Interviewer: The target is a bacterial cytoplasmic protein: MVVGLLQLDVRVPEAHSLKDKRSVVKRLKDQLRGRFNVAVAEVDANDTWQRATLGLSAVGEDRAYVQGLLDQVTEWVRMTRLVELIRVDAEYLSAQEGDA

The starting nanobody, numbered sequentially, is: EVQLVESGGGLVQAGGSLRLSCAASGFKSSNYFADWYRQAPGKQRVVVASISSLNLTDYSNSVKGRFTISRDNAKNTVYLQMNSLKPEDTAVYYCAAFTIRINEEARTYWGQGTQVTVSS

A model of the two together, with the target as the first chain:
Amino acid sequence: MVVGLLQLDVRVPEAHSLKDKRSVVKRLKDQLRGRFNVAVAEVDANDTWQRATLGLSAVGEDRAYVQGLLDQVTEWVRMTRLVELIRVDAEYLSAQEGDA
Amino acid sequence: EVQLVESGGGLVQAGGSLRLSCAASGFKSSNYFADWYRQAPGKQRVVVASISSLNLTDYSNSVKGRFTISRDNAKNTVYLQMNSLKPEDTAVYYCAAFTIRINEEARTYWGQGTQVTVSS
């Protein structure tokens, strides 16, 4: 069993208020939940009106499956143009060490 | 160093076609997103077509159905096939490449642009 963690730092272009940002981020989170088998939450949002950080997690049989899924998430977020991707951080955790 | 060089622009009559090329060099792999942008005189630069490293494509509503973005990873070249050209497609077209590396900031690279002029 592998758990994948993905953190996406994004900018919301043209947001001029926290309300504008919240609307875009909510839409993005809803689309991610509907399209991918992932958990998603907004995490550690600075009070900067055009920036957001999304945390995502996925679980699967092996690293290749989980990494492929989170790579597709990253690809999809970039291609939607709802937000501008600034930084992607990922970590993968295994429940059993040493499986080759 | 990463370099993007556009070619294939020119003068064409309305209803005609052009194929733009963007030769990419300096990348260690084909793991990058590519975009075509255009900038009409006095207007903002806007994206018209995008292709991901996994060959997912997207288009602006103004070009959907007429333009096709594609890539040839063996040549590190991105193409924009432009059909049914209209005078409003007149602009400088820019190739852009966008890279994401895990645990790093994303980077965008730009070409110098190629002029497309569509006469009526």
């Amino acid at each position: 069993m592998v758990v994948g963690l993905l953190q996406l730092d994004v900018r919301v272009p043209e947001a001029h208020s926290l309300k504008d940002k919240r609307s875009v981020v909510k839409r993005l989170k809803d689309q991610l939940r509907g399209r991918f088998n992932v958990a998603v939450a907004e995490v550690d949002a600075n009070d900067t009106w055009q920036r957001a950080t999304l945390g995502l997690s996925a679980v699967g049989e092996d690293r290749a499956y989980v990494q492929g899924l989170l790579d597709q998430v990253t690809e999809w977020v970039r291609m939607t143009r709802l937000v501008e991707l600034i930084r992607v951080d990922a970590e993968y955790l295994s429940a059993q060490e040493g499986d080759a | 160093e990463v370099q993007l060089v556009e070619s294939g622009g020119g003068l064409v009559q309305a209803g005609g076609s052009l194929r733009l090329s963007c030769a990419a060099s300096g990348f260690k792999s084909s793991n990058y997103f590519a975009d075509w942008y255009r900038q009409a005189p006095g207007k903002q630069r806007v994206v018209v077509a995008s292709i991901s490293s996994l060959n997912l494509t997207d288009y602006s509503n103004s070009v959907k159905g007429r333009f096709t973005i594609s890539r040839d990873n063996a040549k590190n070249t991105v193409y924009l096939q432009m059909n049914s050209l209209k005078p409003e497609d007149t602009a400088v077209y820019y190739c852009a490449a966008f890279t994401i590396r895990i645990n790093e900031e994303a980077r965008t690279y730009w070409g110098q642009g190629t002029q497309v002029t569509v006469s009526s």

All structures and binding outcomes here are computed, not measured.

Should S53R be considered a gain-of-binding mutation?

Designer: Yes, it is predicted to gain binding, and becomes the incumbent, our best design so far. Ser53 in the binder's CDR2 loop hydrogen-bonds to the target's helical Glu75. Arginine makes a backbone hydrogen bond, lies against that glutamate and forms a salt bridge with it, so pairing opposite charges probably helps. Binder Ile100 also picks up target Leu85.

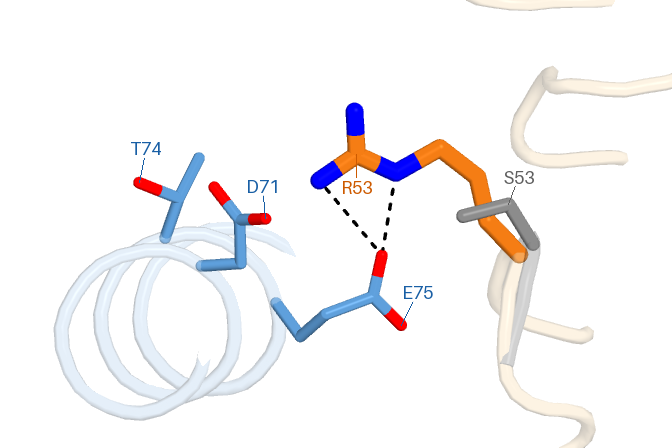
S53R, with the old side chain gray, the new one orange, and target Asp71, Thr74 and Glu75 blue. In every panel, a dashed line is a polar contact in that particular model; the text goes by what most predictions agree on, which may be fewer bonds.

Interviewer: Is S52G favourable or unfavourable for binding?

Designer: Strongly unfavourable in the prediction. Ser52 in CDR2 hydrogen-bonds to target Glu75 and rests against Met79. With glycine, no reliable binding arrangement emerges, perhaps because the side chain is gone and the loop is floppier.

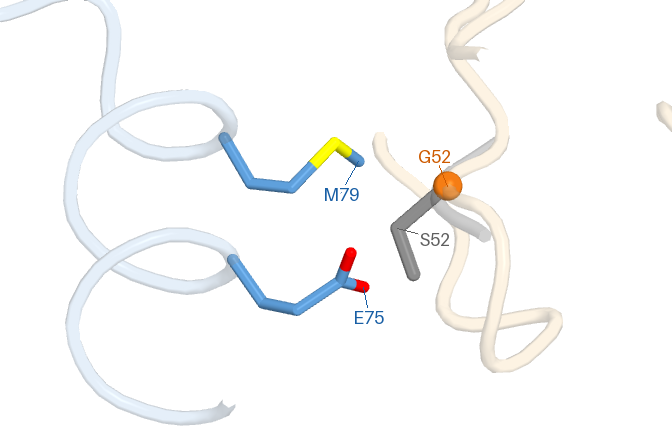
S52G laid onto the earlier design's pose, beside target Glu75 and Met79.

Interviewer: Does I100V improve complementarity with the target?

Designer: No, predicted binding is about unchanged, and the incumbent stays. Ile100 in CDR3 touches Leu85 and Val88 on the target's strand. The shorter valine keeps only Val88, suggesting that reaching Leu85 from here is dispensable.

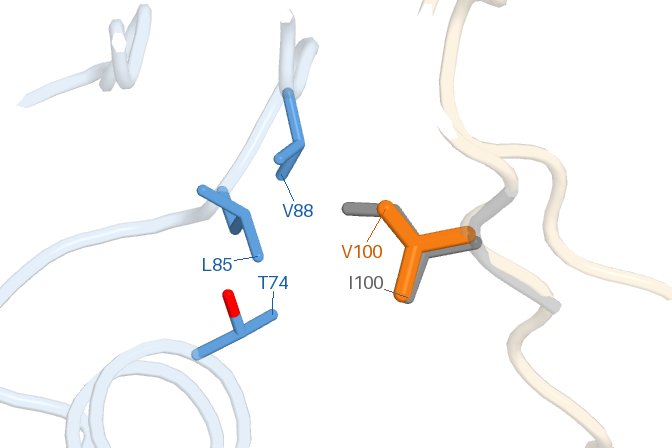
I100V with target Thr74, Leu85 and Val88.

Interviewer: Would R53N tighten or loosen the grip on the target?

Designer: It is expected to loosen it greatly. Neutral asparagine cannot replace arginine's salt bridge to target Glu75, and the mutant has no convincing docked position. Serine managed without that bridge, though, so lost charge is only a partial explanation.

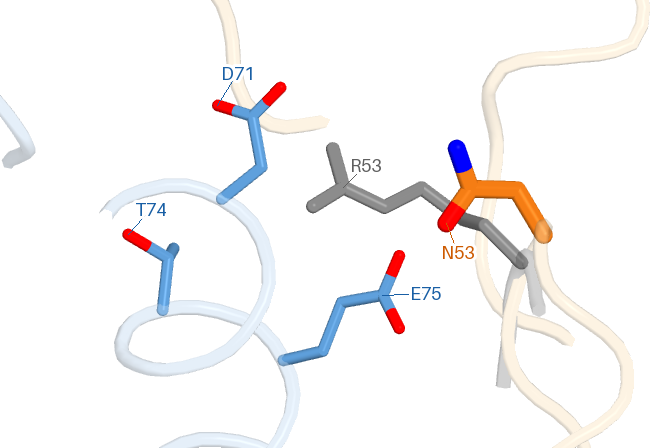
R53N with target Asp71, Thr74 and Glu75.

Interviewer: Is N103W deleterious to binding?

Designer: Yes, severely, as modelled. Asn103 in CDR3 forms backbone hydrogen bonds with target Arg87 and Val88, and bonds to the backbone of Ala90. Tryptophan yields no dependable complex; its bulky ring may keep the backbones apart.

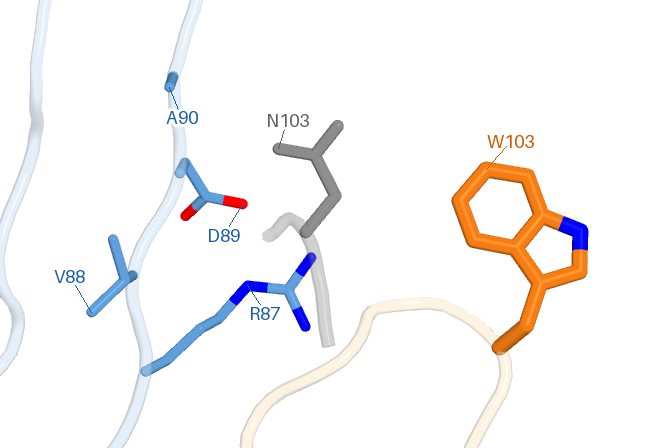
N103W overlaid on the earlier pose, along target Arg87 to Ala90.

Interviewer: Should F98E with N103K count as a gain-of-binding mutant?

Designer: No, it is predicted to lose binding heavily, with no trustworthy placement. In CDR3, Phe98 lies against target Arg78, while Asn103 holds the strand. Glutamate might seem a natural partner for arginine, but it sacrifices aromatic packing. Either mutation could be responsible.

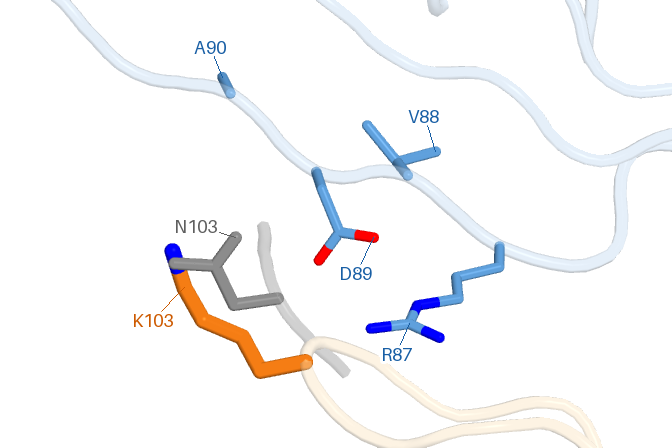
N103K along target Arg87 to Ala90.

Interviewer: State whether S52G with N103G is favourable or unfavourable.

Designer: Very unfavourable, by prediction. The binder's serine engages target Glu75 and Met79, its asparagine engages the strand, and the mutant cannot be placed with confidence. S52G does that alone, so we learn little about Gly103.

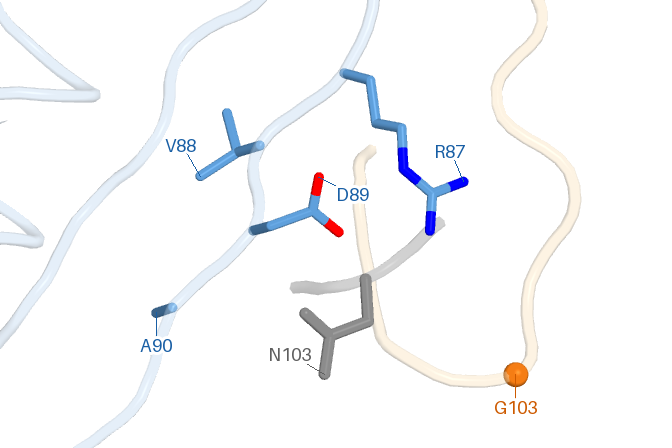
N103G superimposed on the earlier pose, near target Arg87 to Ala90.

Interviewer: Do I102V and E104K together improve the fit?

Designer: No, computed binding is much the same, so neither is kept. In CDR3, Val102 retains target Ala90 but gives up Val88, while position 104 only grazes Arg87 and Val88 with either charge. Target Leu85 changes binder partners, from Ile100 to Phe98.

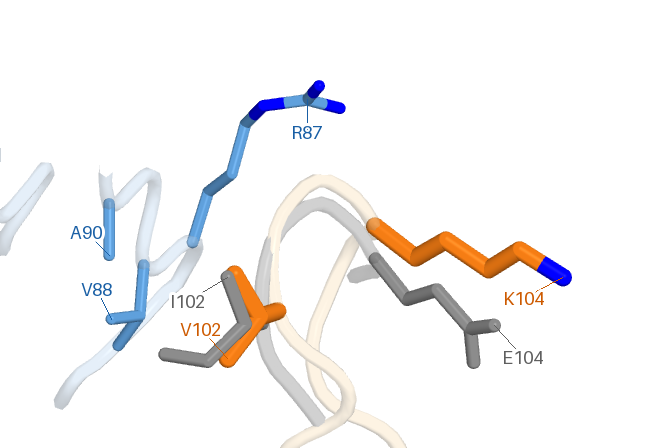
I102V and E104K with target Arg87, Val88 and Ala90.

Interviewer: Would N31D with I100V tighten or loosen the grip?

Designer: Tighten it, according to the prediction, making this the incumbent. Binder Val100 keeps target Val88, and binder Phe98 takes over Leu85. Since I100V alone looks neutral, N31D in CDR1 probably contributes. Neither residue at position 31 touches the target consistently, however, so the contacts don't explain how.

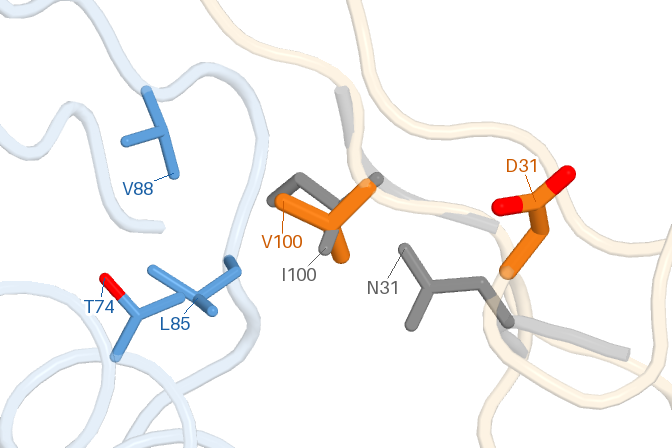
I100V and N31D, with target Thr74, Leu85 and Val88.

Interviewer: Is D35A with E105A deleterious?

Designer: Yes, the predicted loss is large, and no credible complex appears. Asp35 in CDR1 forms salt bridges with target Arg78 and Arg81, which alanine cannot do. Glu105 in CDR3 merely brushes target Ile86 and Arg87. That makes D35A the likelier cause, though it isn't isolated.

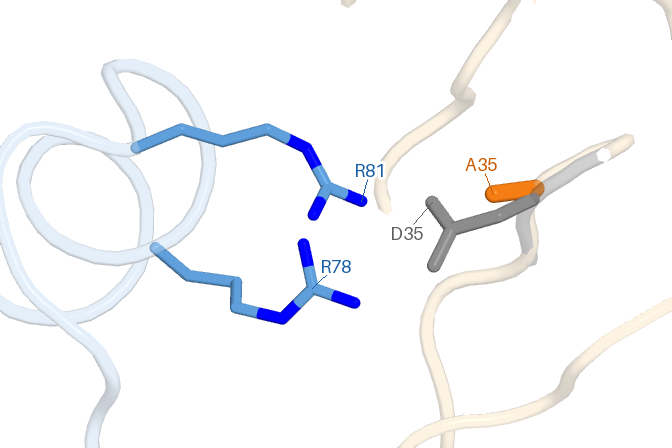
D35A laid onto the earlier pose, beside target Arg78 and Arg81.

Interviewer: On the present incumbent, is S52G with N103G a gain-of-binding mutant?

Designer: No, modelled binding again falls sharply, with no settled arrangement. Adding Asp31 and Val100 to the binder apparently cannot compensate for losing Ser52's hold on target Glu75 and Met79.

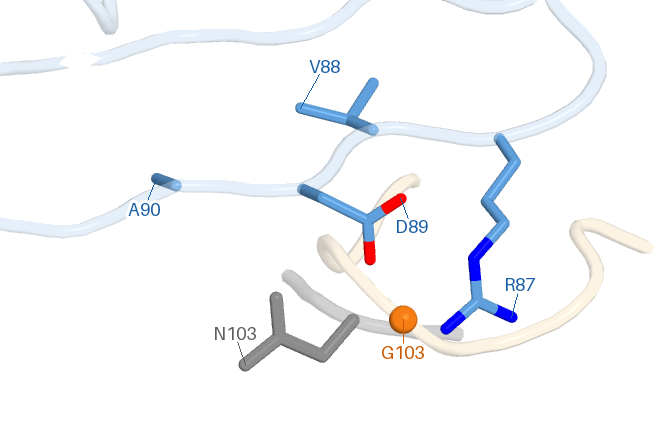
N103G placed on the earlier pose, along target Arg87 to Ala90.

Interviewer: Is N55G with D58Y favourable or unfavourable?

Designer: Favourable in the prediction, and both CDR2 mutations join the incumbent. Asp58 hardly reaches target Met79, whereas Tyr58 lies against Arg81 in a target loop; aromatic rings often suit arginine's flat end. Binder Leu56 also gains Met79. Position 55 has no lasting contact either way, but glycine might let the loop adjust, so credit stays with the pair.

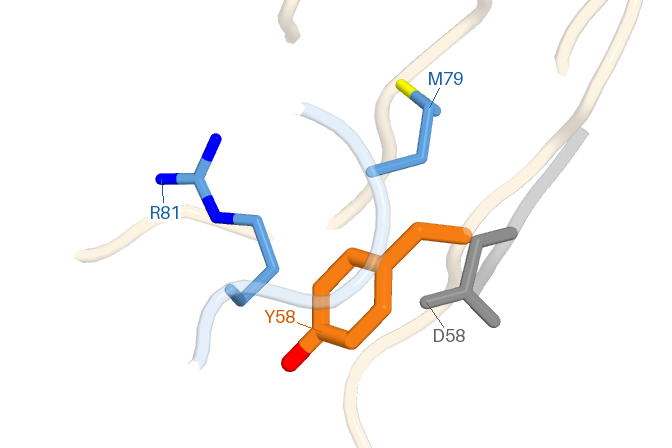
D58Y with target Met79 and Arg81.

Interviewer: Does S50Q with N103E improve complementarity?

Designer: No, predicted binding worsens. Position 50 in CDR2 meets target Met79 as either residue. Binder Glu103 keeps the backbone hydrogen bond to target Arg87 and adds one to Asp89, but loses the backbone pairing with Val88. That shift may be the cost, although glutamine could contribute.

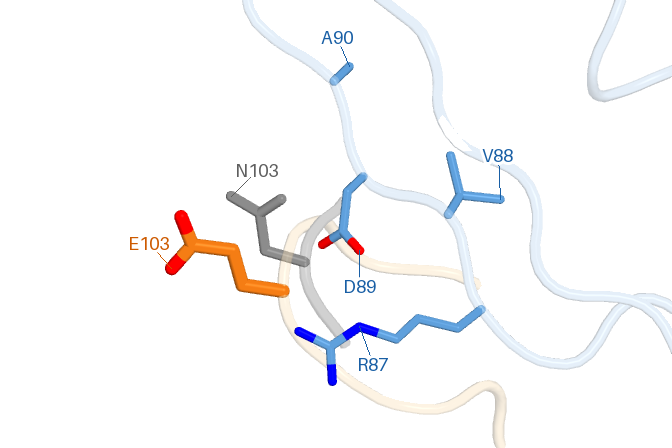
N103E along target Arg87 to Ala90.

Interviewer: Would L56D tighten or loosen the hold?

Designer: Loosen it, as modelled. Leu56 in CDR2 nestles against target Glu75 and Met79, while aspartate only skims Met79. Losing hydrophobic contact and bringing negative charge near Glu75 probably outweigh the hydrogen bond that binder Asn103 regains with target Ala90's backbone.

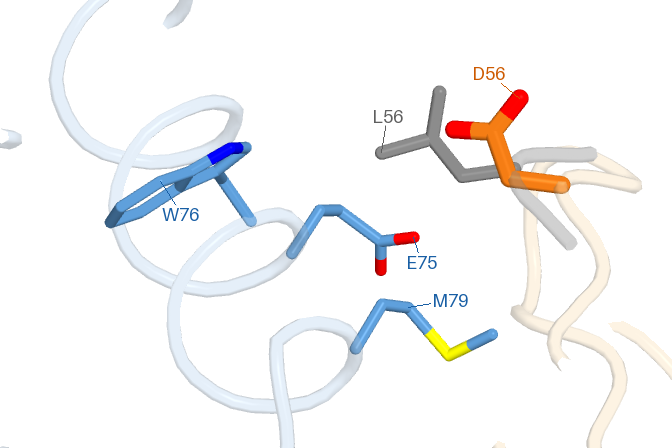
L56D with target Glu75, Trp76 and Met79.

Interviewer: Is Y58F with N103G deleterious?

Designer: No, it is predicted to be advantageous and becomes the incumbent. Binder Phe58 still meets target Arg81 without the hydroxyl, and Gly103 preserves the backbone hydrogen bonds to target Arg87 and Val88. These unchanged contacts don't explain the gain or assign it to either mutation. The result does suggest that S52G drives the losses when paired with N103G.

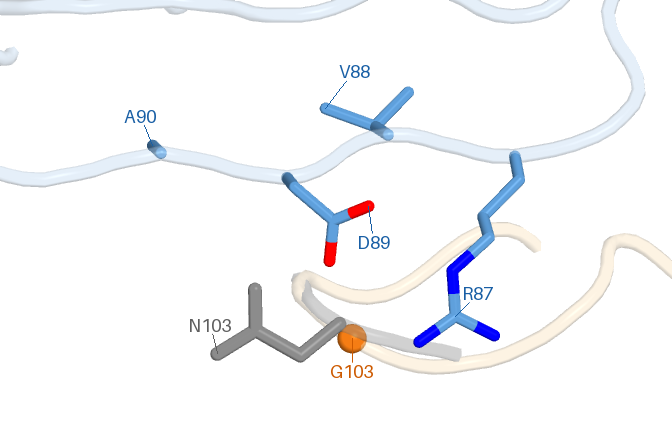
N103G along target Arg87 to Ala90.

Interviewer: Should R53S with I102L be considered a gain-of-binding mutant?

Designer: No, it loses a great deal of predicted binding. Binder Ser53 hydrogen-bonds to target Glu75, but the salt bridge disappears, as does binder Leu56's contact with that glutamate. Leu102 covers target Val88, Asp89 and Ala90 just as isoleucine does. Given the earlier benefit of S53R, its reversal is the main suspect, though leucine's different shape may add to the loss.

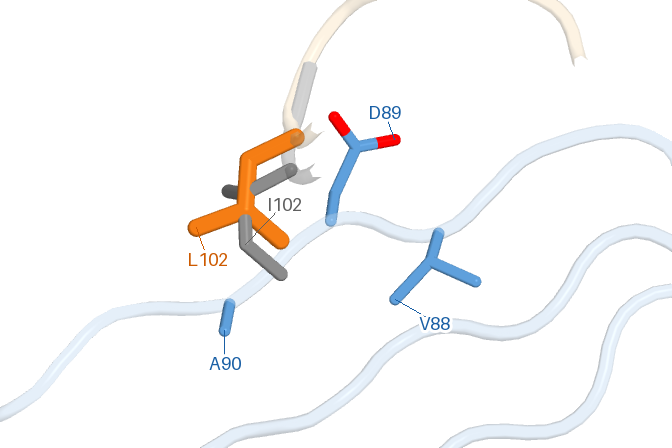
I102L with target Val88, Asp89 and Ala90.

Interviewer: Which design comes out best overall?

Designer: The incumbent carrying N31D, S53R, N55G, D58F, I100V and N103G. It is predicted to bind far better than the start, with moderate confidence in its interface.

Its sequence is: EVQLVESGGGLVQAGGSLRLSCAASGFKSSDYFADWYRQAPGKQRVVVASISRLGLTFYSNSVKGRFTISRDNAKNTVYLQMNSLKPEDTAVYYCAAFTVRIGEEARTYWGQGTQVTVSS

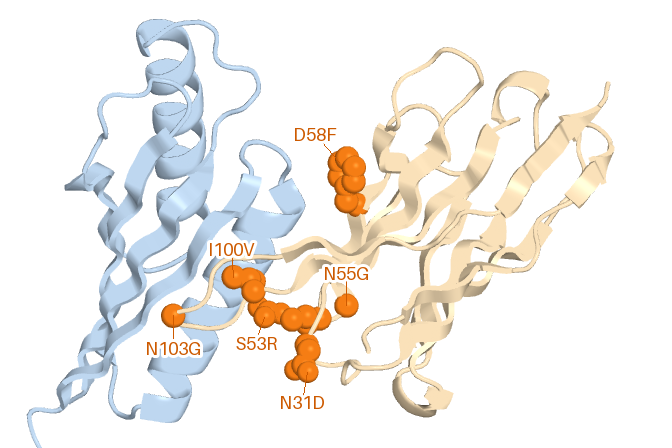
The final complex, with the target pale blue, the binder pale orange and side chains that differ from the start as orange spheres.

Interviewer: What does this target want from a binder?

Designer: At the target's helix, the predictions favour surrounding Glu75 and Met79 with CDR2: a positive Arg53, a small hydrogen-bonding Ser52 and a hydrophobic Leu56. Binder Phe33 and Leu54 also sit against this helix, though no mutant probes them.

Around target Arg78 and Arg81, they favour a negative charge alongside aromatic rings. The binder's Asp35 bridges both arginines, with its Phe98 against Arg78 and its Phe58 against Arg81. The mutational evidence here comes from pairs, so individual roles are less certain.

Along the target's strand, they favour backbone hydrogen bonds from binder positions 103 and 106, supported by aliphatic side chains at 100 and 102, where valine and isoleucine both appear acceptable. Glycine suffices at 103.

They argue against glycine at binder position 52, giving up Arg53, aspartate at 56 and tryptophan at 103. More tentatively, they discourage removing Asp35 or Phe98, or placing a charged side chain at 103.